The target is an endonuclease from Clostridioides difficile, with this sequence: MYFTYIIRCKDDSLYTGYTSNIVRRMNEHKLGINSKYTRAKGFEKLEVYFVTNTKSNAMKLEYYIKKLTRNKKLSIIKTQVYL

Our starting binder is a nanobody, numbered straight along its chain: QVQLVESGGGLVQAGGSLRLSCAASGNIGLLSTVGWYRQTPGSQRELVATIDYEGGRFAGNTNYVDSVKGRFTISGDNAKNTVYLQMSSLKPEDTAVYYCNLRLNYKIRGRQYDYWGQGTQVTVSS

Structure prediction before any mutation:
Amino acid sequence: MYFTYIIRCKDDSLYTGYTSNIVRRMNEHKLGINSKYTRAKGFEKLEVYFVTNTKSNAMKLEYYIKKLTRNKKLSIIKTQVYL
Amino acid sequence: QVQLVESGGGLVQAGGSLRLSCAASGNIGLLSTVGWYRQTPGSQRELVATIDYEGGRFAGNTNYVDSVKGRFTISGDNAKNTVYLQMSSLKPEDTAVYYCNLRLNYKIRGRQYDYWGQGTQVTVSS
């Protein structure tokens, strides 16, 4: 079971990642551990996450989400039902 | 919401051809599988063919049930968000209601999302 996620940082930027353990990874982001991005920007909240059965699909989701414009990422966050 | 509308069914003689269309409205996801299923009265829906959708494009990954290989072709039109099933060399046993399905290849907040069309009747006479 794998997770692809979007977090919001304190500077209002959005960060996309994937993990096998969403609870551990959110705690790492909160503490600024193992992420230069959230250490620099500050973790604010987990906005949305997606669950896949394979690591490959989690990585594909991360890849395609990272290519989206900010407005499309905000739309995903707002709707929480559609991508 | 995603809505799927099938079209292109009808009555055709054995050996003939039909092209089914499945038009998707709305966002069909970032990783999805679109498929055609068929069902006869008293039976469960059976897979016919699938095509993968990745990052806004129908990918080249397709799968077919053995009974239709070489006769049916699934394809997608990215501009129209439409999936086709080209059916050739039709046989009476291909008679069924054909349904389009879209499945997201991920769960959102613990929920699996599947969408089905209304179905289109295909009748193959001898």

Every structure and outcome here is a computed prediction, and none has been measured.

The first trial makes two swaps in the binder, G55L in CDR2 and Y106F in CDR3. Predicted affinity falls far below that of the starting design, which remains our incumbent, the best so far. Beforehand, G55 just grazes the target's Y64, and Y106 rests against the target's F50 and L61. Afterwards the binder cannot be placed reliably. A leucine might crowd a spot that suits glycine, but this pair cannot tell us which swap is responsible.

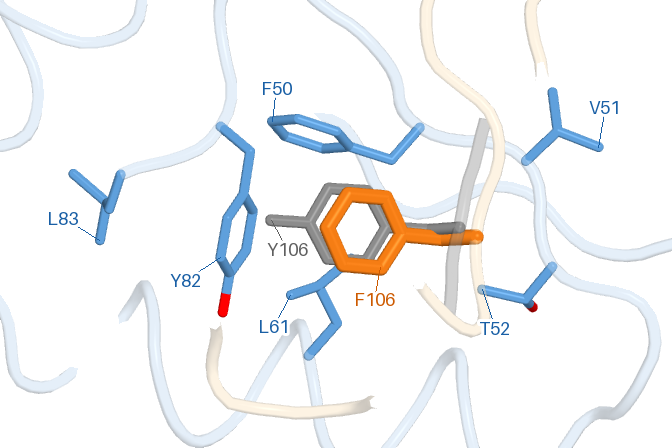
Y106F near the target's F50 and L61, with the old side chain gray, the new one orange and target residues blue. Each close-up shows one of several predicted models, with close polar atoms joined by dashes; some don't hold up in repeat predictions, and the text doesn't count them.

Next come S32A in CDR1 and R109K in CDR3. This variant is predicted to be a stronger binder than the incumbent, and takes its place. Position 32 has no lasting contact with the target as either serine or alanine. At 109, lysine does what arginine did, lying against the target's Q80 and hydrogen bonding to it. So we carry both swaps forward, although the contacts don't explain the gain.

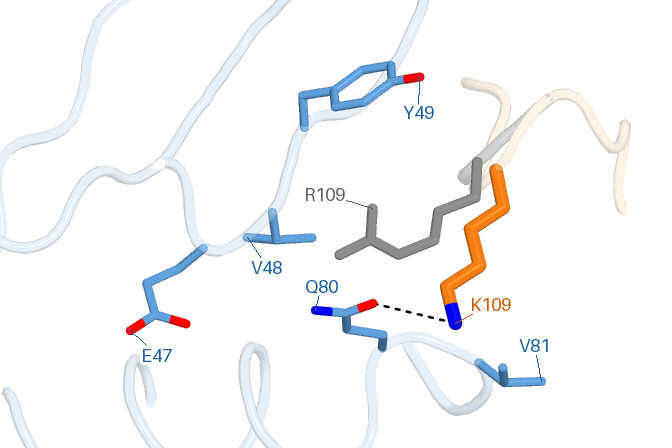
R109K with the target's Q80, V81 and V48.

Now take L30Y, in CDR1. Per the model, it probably impairs recognition of the target. The leucine nestles against L61 and I65 on a target helix. Tyrosine keeps L61 and reaches K60, Y64 and L83, but gives up I65, while the binder's neighboring L31 comes away from Y64. The larger, more polar ring may fit this greasy patch less neatly, even though it touches more of the target.

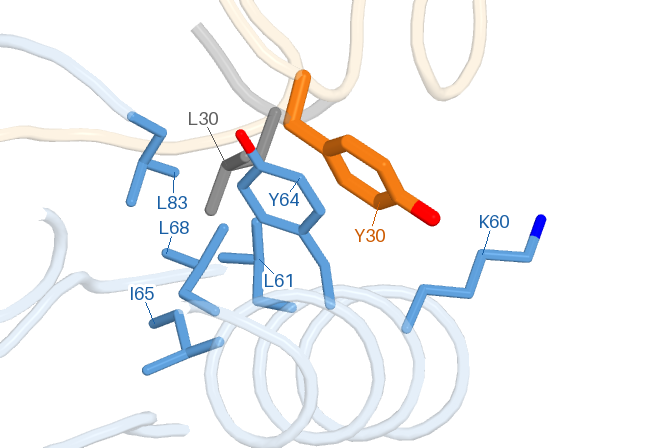
L30Y among the target's K60, L61, Y64, I65 and L83.

The fourth trial pairs Y106F with K107S in CDR3. According to the prediction, this variant binds about as well as the incumbent, which stays. Phenylalanine holds on to the target's F50 and L61 and adds Y82, so the tyrosine hydroxyl looks dispensable. Serine preserves the hydrogen bond to the target's V51, which runs from backbone to backbone. Looking back, this makes G55L the likelier cause of the first trial's decline.

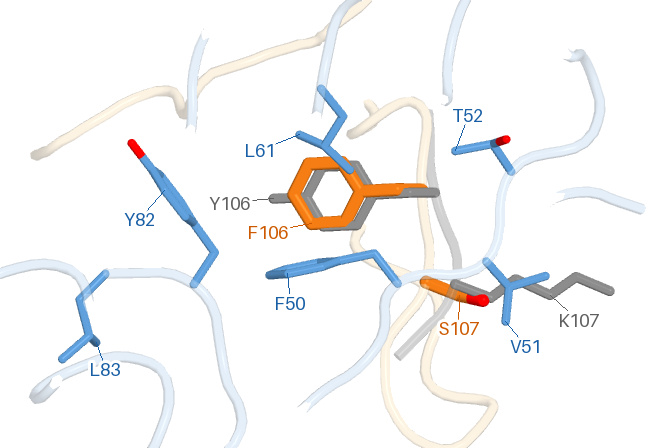
Y106F and K107S beside the target's F50, V51, L61 and Y82.

What about L31I, in CDR1? The model expects this variant to bind far less strongly. The leucine lies among N57, K60, L61 and Y64 of the target helix, and with isoleucine no dependable bound arrangement emerges. These side chains have the same size and much the same greasiness, but isoleucine branches closer to the backbone. That suggests this site is particular about shape.

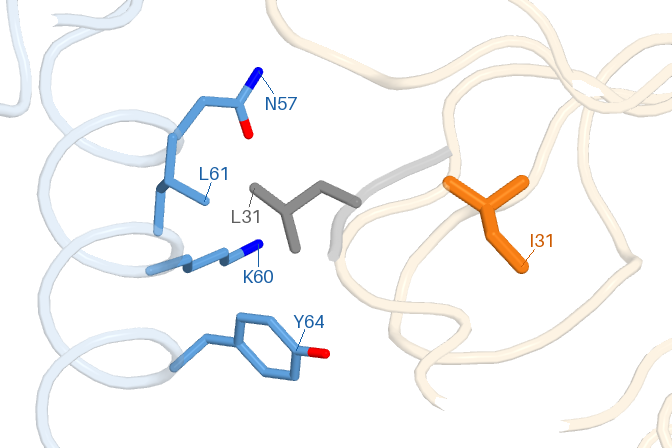
L31I facing the target's N57, K60, L61 and Y64.

Back in CDR3, we have N105D with K107Y. Predicted affinity improves, and this becomes the incumbent. Residue 105 only brushes the target's T52 and N57, before and after. Tyrosine at 107 retains the backbone hydrogen bond to the target's V51 and now also packs against that valine. Over in CDR1, N27 gains a hydrogen bond to the backbone of the target's L83, and L30 meets L83 too. A ring covering a hydrophobic residue is a plausible benefit, though we can't divide the credit between the swaps.

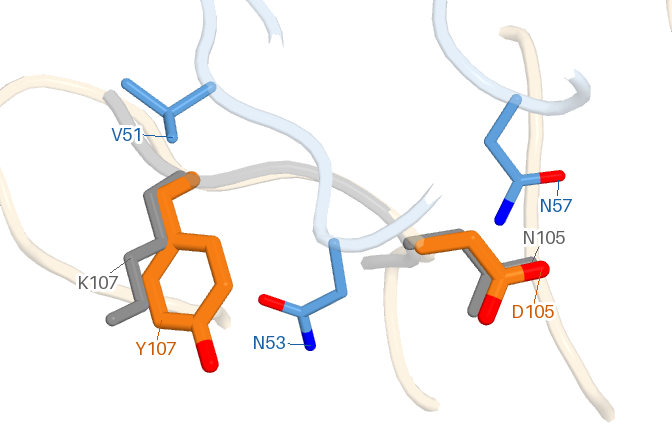
K107Y and N105D with the target's V51, N53 and N57.

The seventh trial enlarges a CDR3 aromatic with Y106W. The result is a weaker predicted binder than the incumbent. Tryptophan still covers the target's F50 and L61, but trades L83 for Y82. Meanwhile the binder's I108 moves from the target's V81 to Q80, and its L31 loses the target's Y64. Given how phenylalanine fared, a single ring seems to be about the size this position accommodates.

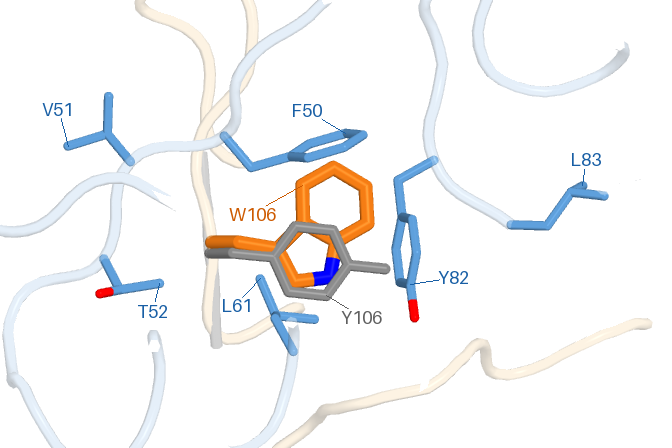
Y106W alongside the target's F50, L61, Y82 and L83.

Turning to CDR2, we try E54D. In the model, this probably weakens recognition. Glutamate forms a salt bridge with the target's K60 and a hydrogen bond with its Y64, and lies against both. Aspartate keeps the polar links but, being one carbon shorter, no longer packs along K60. The binder's N27 and L30 also let go of the target's L83. Apparently reach matters here as well as charge.

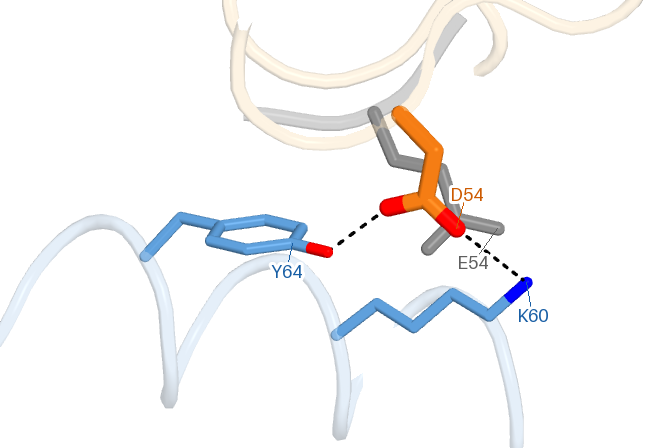
E54D opposite the target's K60 and Y64.

Another swap that removes one carbon is I108V, in CDR3. The prediction has it binding much like the incumbent, so isoleucine stays. Isoleucine touches the target's F50 and V81, whereas valine reaches only F50. We can infer that a small hydrophobic side chain against F50 does most of the job, and that the V81 contact adds little.

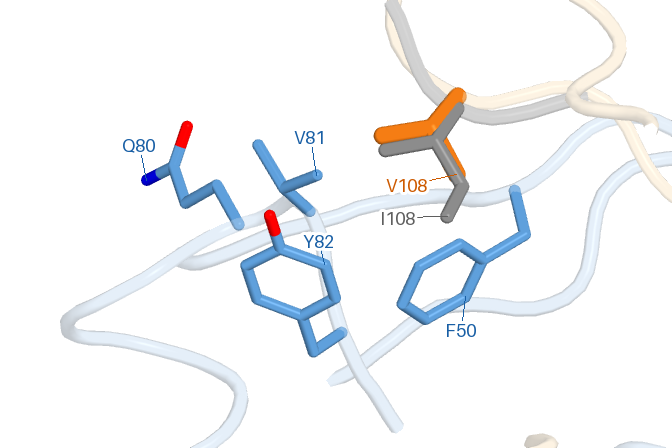
I108V next to the target's F50 and V81.

The tenth trial combines G55A in CDR2 with I108M in CDR3. This variant is expected to bind less strongly. Alanine settles onto the target's Y64, which glycine hardly reached. Methionine keeps the target's F50 and exchanges V81 for Y82, and the binder's L30 slips off the target's I65. A side chain at 55 might nudge the binder on the helix, or flexible methionine might fit less snugly. Either could account for the loss.

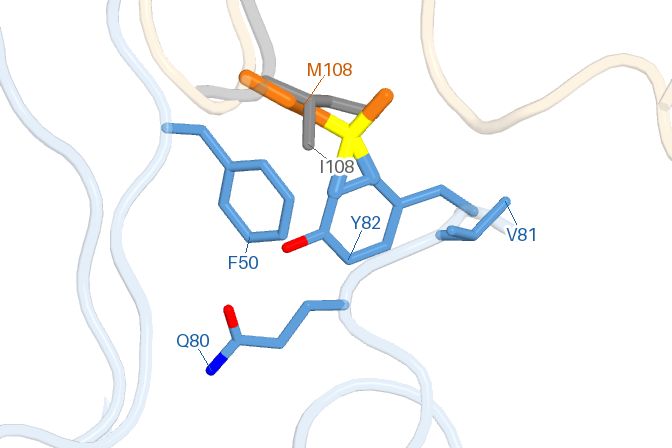
I108M with the target's F50, V81 and Y82.

Now consider two CDR3 neighbors, Y107D and I108W. Computed affinity drops steeply from the incumbent's. Aspartate maintains the backbone bond to the target's V51 but loses the packing that the ring supplied. Tryptophan stays on the target's F50, leaves V81, and reaches L83 and Q80, even hydrogen bonding to the latter. The binder's N27 loses its bond to L83. A charge beside a valine and too much bulk at 108 are both reasonable suspects.

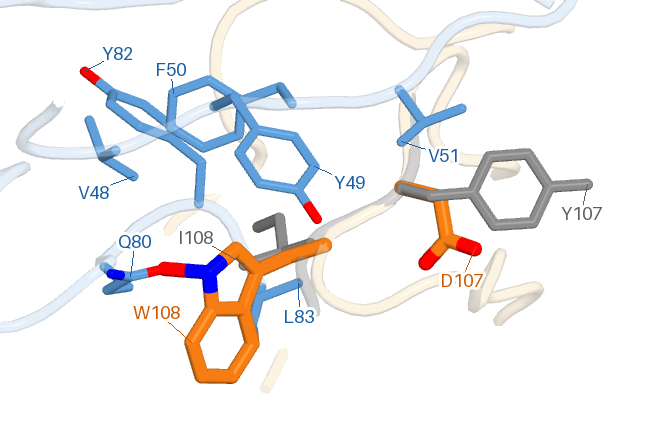
I108W and Y107D near the target's F50, V51, Q80 and L83.

Next we have L31R in CDR1 together with E54V in CDR2. Set against the incumbent, this is predicted to be a far weaker binder. There is no trustworthy placement from which to read new contacts, so we reason from the old ones. Arginine brings a positive charge to where leucine lay against the target's K60 and L61. Valine can supply neither the salt bridge to K60 nor the hydrogen bond to Y64.

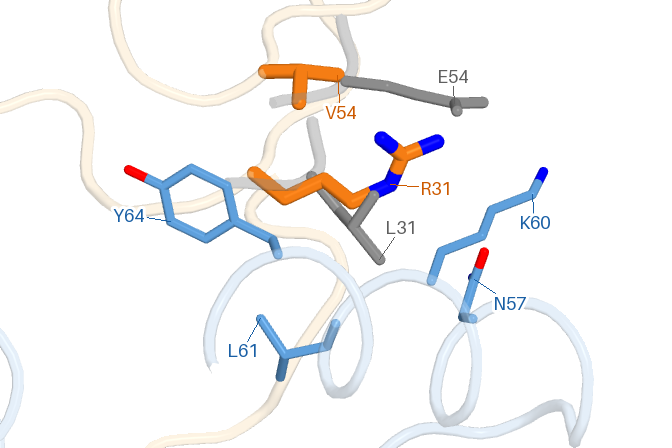
L31R and E54V by the target's N57, K60, L61 and Y64.

The thirteenth trial makes Y113R and Y115W, late in CDR3. Per the model, the pair probably hurts recognition. Y113 leans on the target's V81, while arginine merely skims its N53. Position 115 makes no persistent contact either way. The whole binder shifts, with N27 and L30 leaving the target's L83 and L31 leaving its Y64. That shift may be the cost, despite fresh contacts with the target's L68 and Q80, but we can't pin it on either swap.

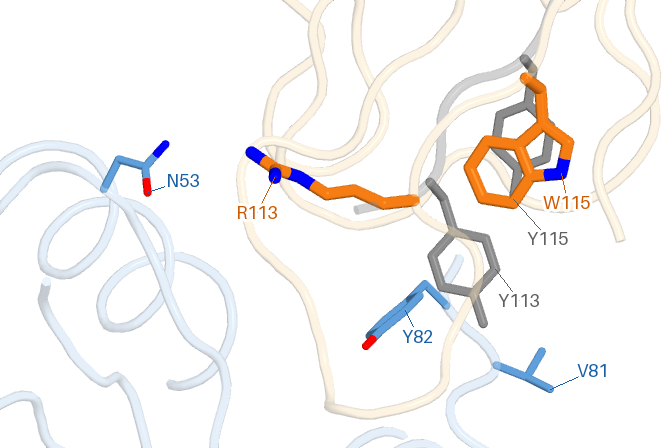
Y113R and Y115W with the target's N53, V81 and Y82.

Then come L31N in CDR1 and E54D in CDR2. According to the prediction, this variant binds far worse than the incumbent. Both original residues grip the target helix around K60 and Y64, and their replacements yield no convincing complex. Since E54D alone costs less, the asparagine probably adds to the damage, as we might expect when a polar amide replaces a well-packed leucine.

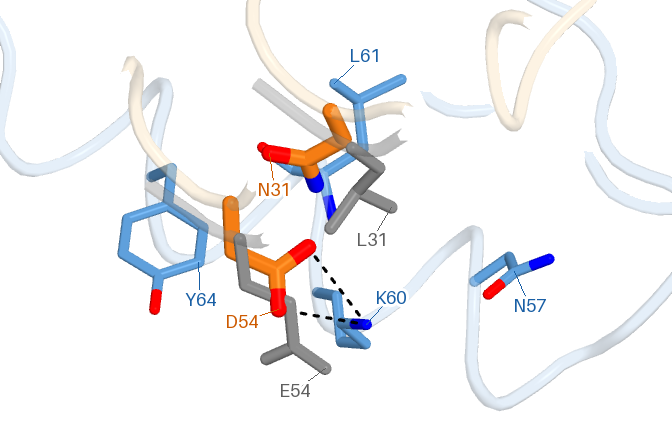
L31N and E54D facing the target's N57, K60, L61 and Y64.

Within CDR1, we now try L30I with L31P. The modelled variant binds much less strongly. Position 30 goes from touching the target's L61, Y64, I65 and L83 to touching Y64 alone. Proline at 31 keeps the target's N57 and L61 but misses K60 and Y64, and the binder's E54 loses its hold on Y64 as well. Both new residues restrict the backbone, which may stop the loop from molding itself to the helix.

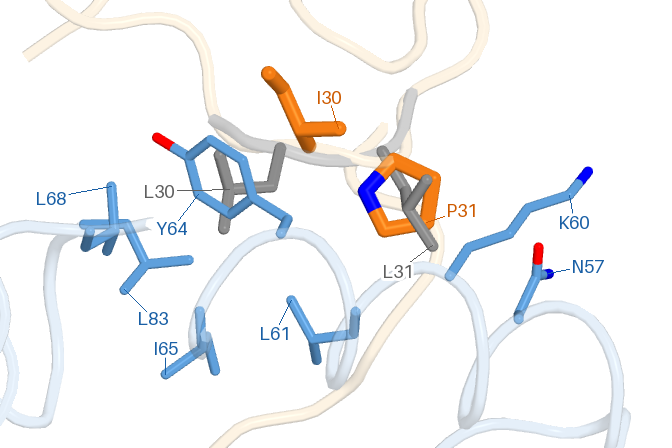
L31P and L30I among the target's N57, K60, L61, Y64 and I65.

The sixteenth trial joins E54D in CDR2 to I108Y in CDR3. Predicted affinity declines from the incumbent's. Aspartate again preserves the salt bridge and hydrogen bond, this time losing its packing against the target's Y64. Tyrosine keeps the target's F50 and picks up V48 and Q80 in place of V81. Because E54D is unfavorable by itself, we learn little about the tyrosine.

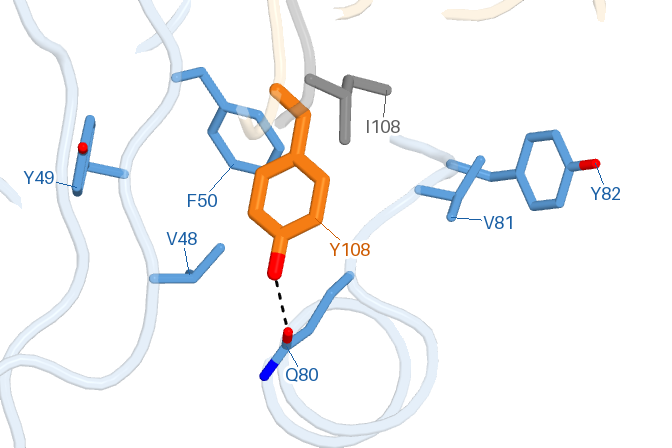
I108Y beside the target's V48, F50, Q80 and V81.

Here is a single swap in CDR3, Y113S. It gives a stronger predicted binder and becomes the incumbent. Tyrosine rested on the target's V81, whereas serine has no regular partner on the target. The binder's I108 now reaches the target's V48, although L30 loses the target's Y64, and N27 and Y106 lose its L83. Perhaps removing the ring lets CDR3 settle against the target's strand, but the contacts alone don't establish that.

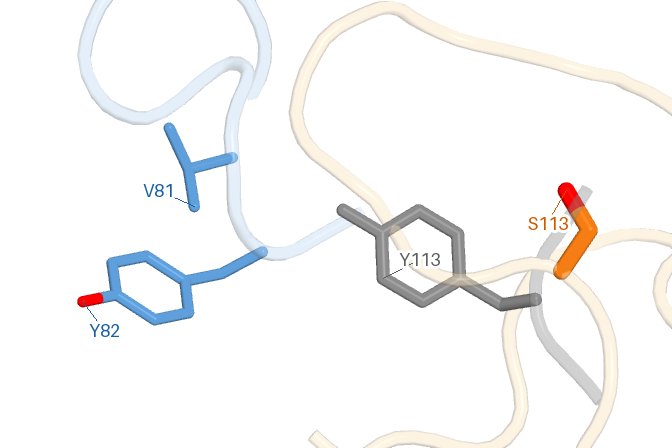
Y113S near the target's V81 and Y82.

On that design we try N27M in CDR1 and E54I in CDR2. Per the model, recognition probably suffers badly. Asparagine hydrogen bonds to the backbone of the target's Y82, while methionine only glances off L83. Isoleucine still touches the target's Y64, but gives up the hydrogen bond to it and all contact with K60, including the salt bridge. Greasy side chains seem poor substitutes for these polar links, though their separate costs are unknown.

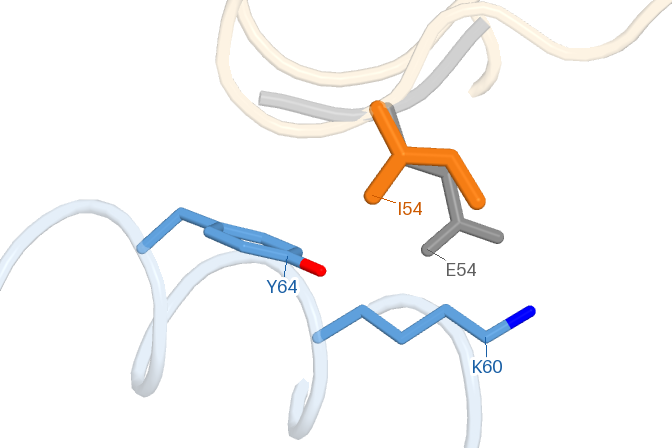
E54I with the target's K60 and Y64.

That leaves the design from the seventeenth trial as the best overall. It carries S32A, N105D, K107Y, R109K and Y113S, has a confidently modelled interface, and is predicted to bind far better than the start. Here is its sequence: QVQLVESGGGLVQAGGSLRLSCAASGNIGLLATVGWYRQTPGSQRELVATIDYEGGRFAGNTNYVDSVKGRFTISGDNAKNTVYLQMSSLKPEDTAVYYCNLRLDYYIKGRQSDYWGQGTQVTVSS

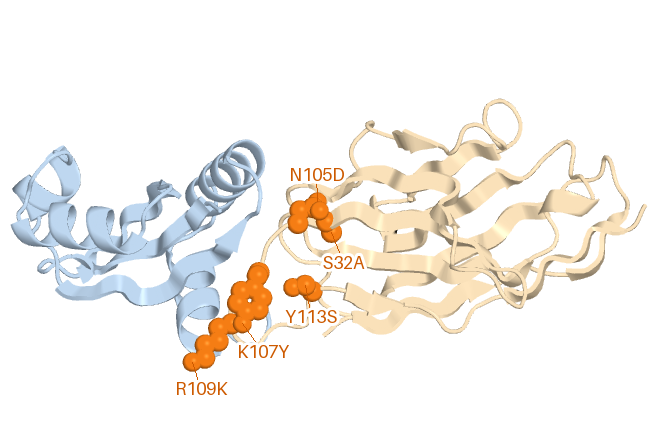
The whole final complex, with the target pale blue, the binder pale orange and the side chains that differ from the start as orange spheres.

So what does this target want from a binder? Along its helix, the predictions favor leucines at binder positions 30 and 31, the first against the target's L61, I65 and nearby L83, the second among N57, K60, L61 and Y64. Every variant that replaces L31 fares far worse, even with isoleucine. They also favor glutamate at 54, long enough to both bond with and lie against the target's K60 and Y64. Keeping glycine at 55 and a hydrogen-bonding asparagine at 27 looks sensible, though that evidence comes from paired swaps.

Along the target's strand, the predictions favor a single aromatic ring at binder position 106, over F50 and L61, and a compact hydrophobic residue at 108, isoleucine or valine, against F50. Between them, position 107 pairs its backbone with the target's V51, and tyrosine, which arrives together with N105D, adds packing there. At 113, a small serine is preferred to tyrosine.

They disfavor extra bulk at 30 and 106, any of the tested replacements at 31, and shortening or removing the acid at 54. Larger residues at 108 appear only in losing pairs, so treat them with caution. In these predictions, touching more of the target often counts for less than preserving the fit of the neighbors.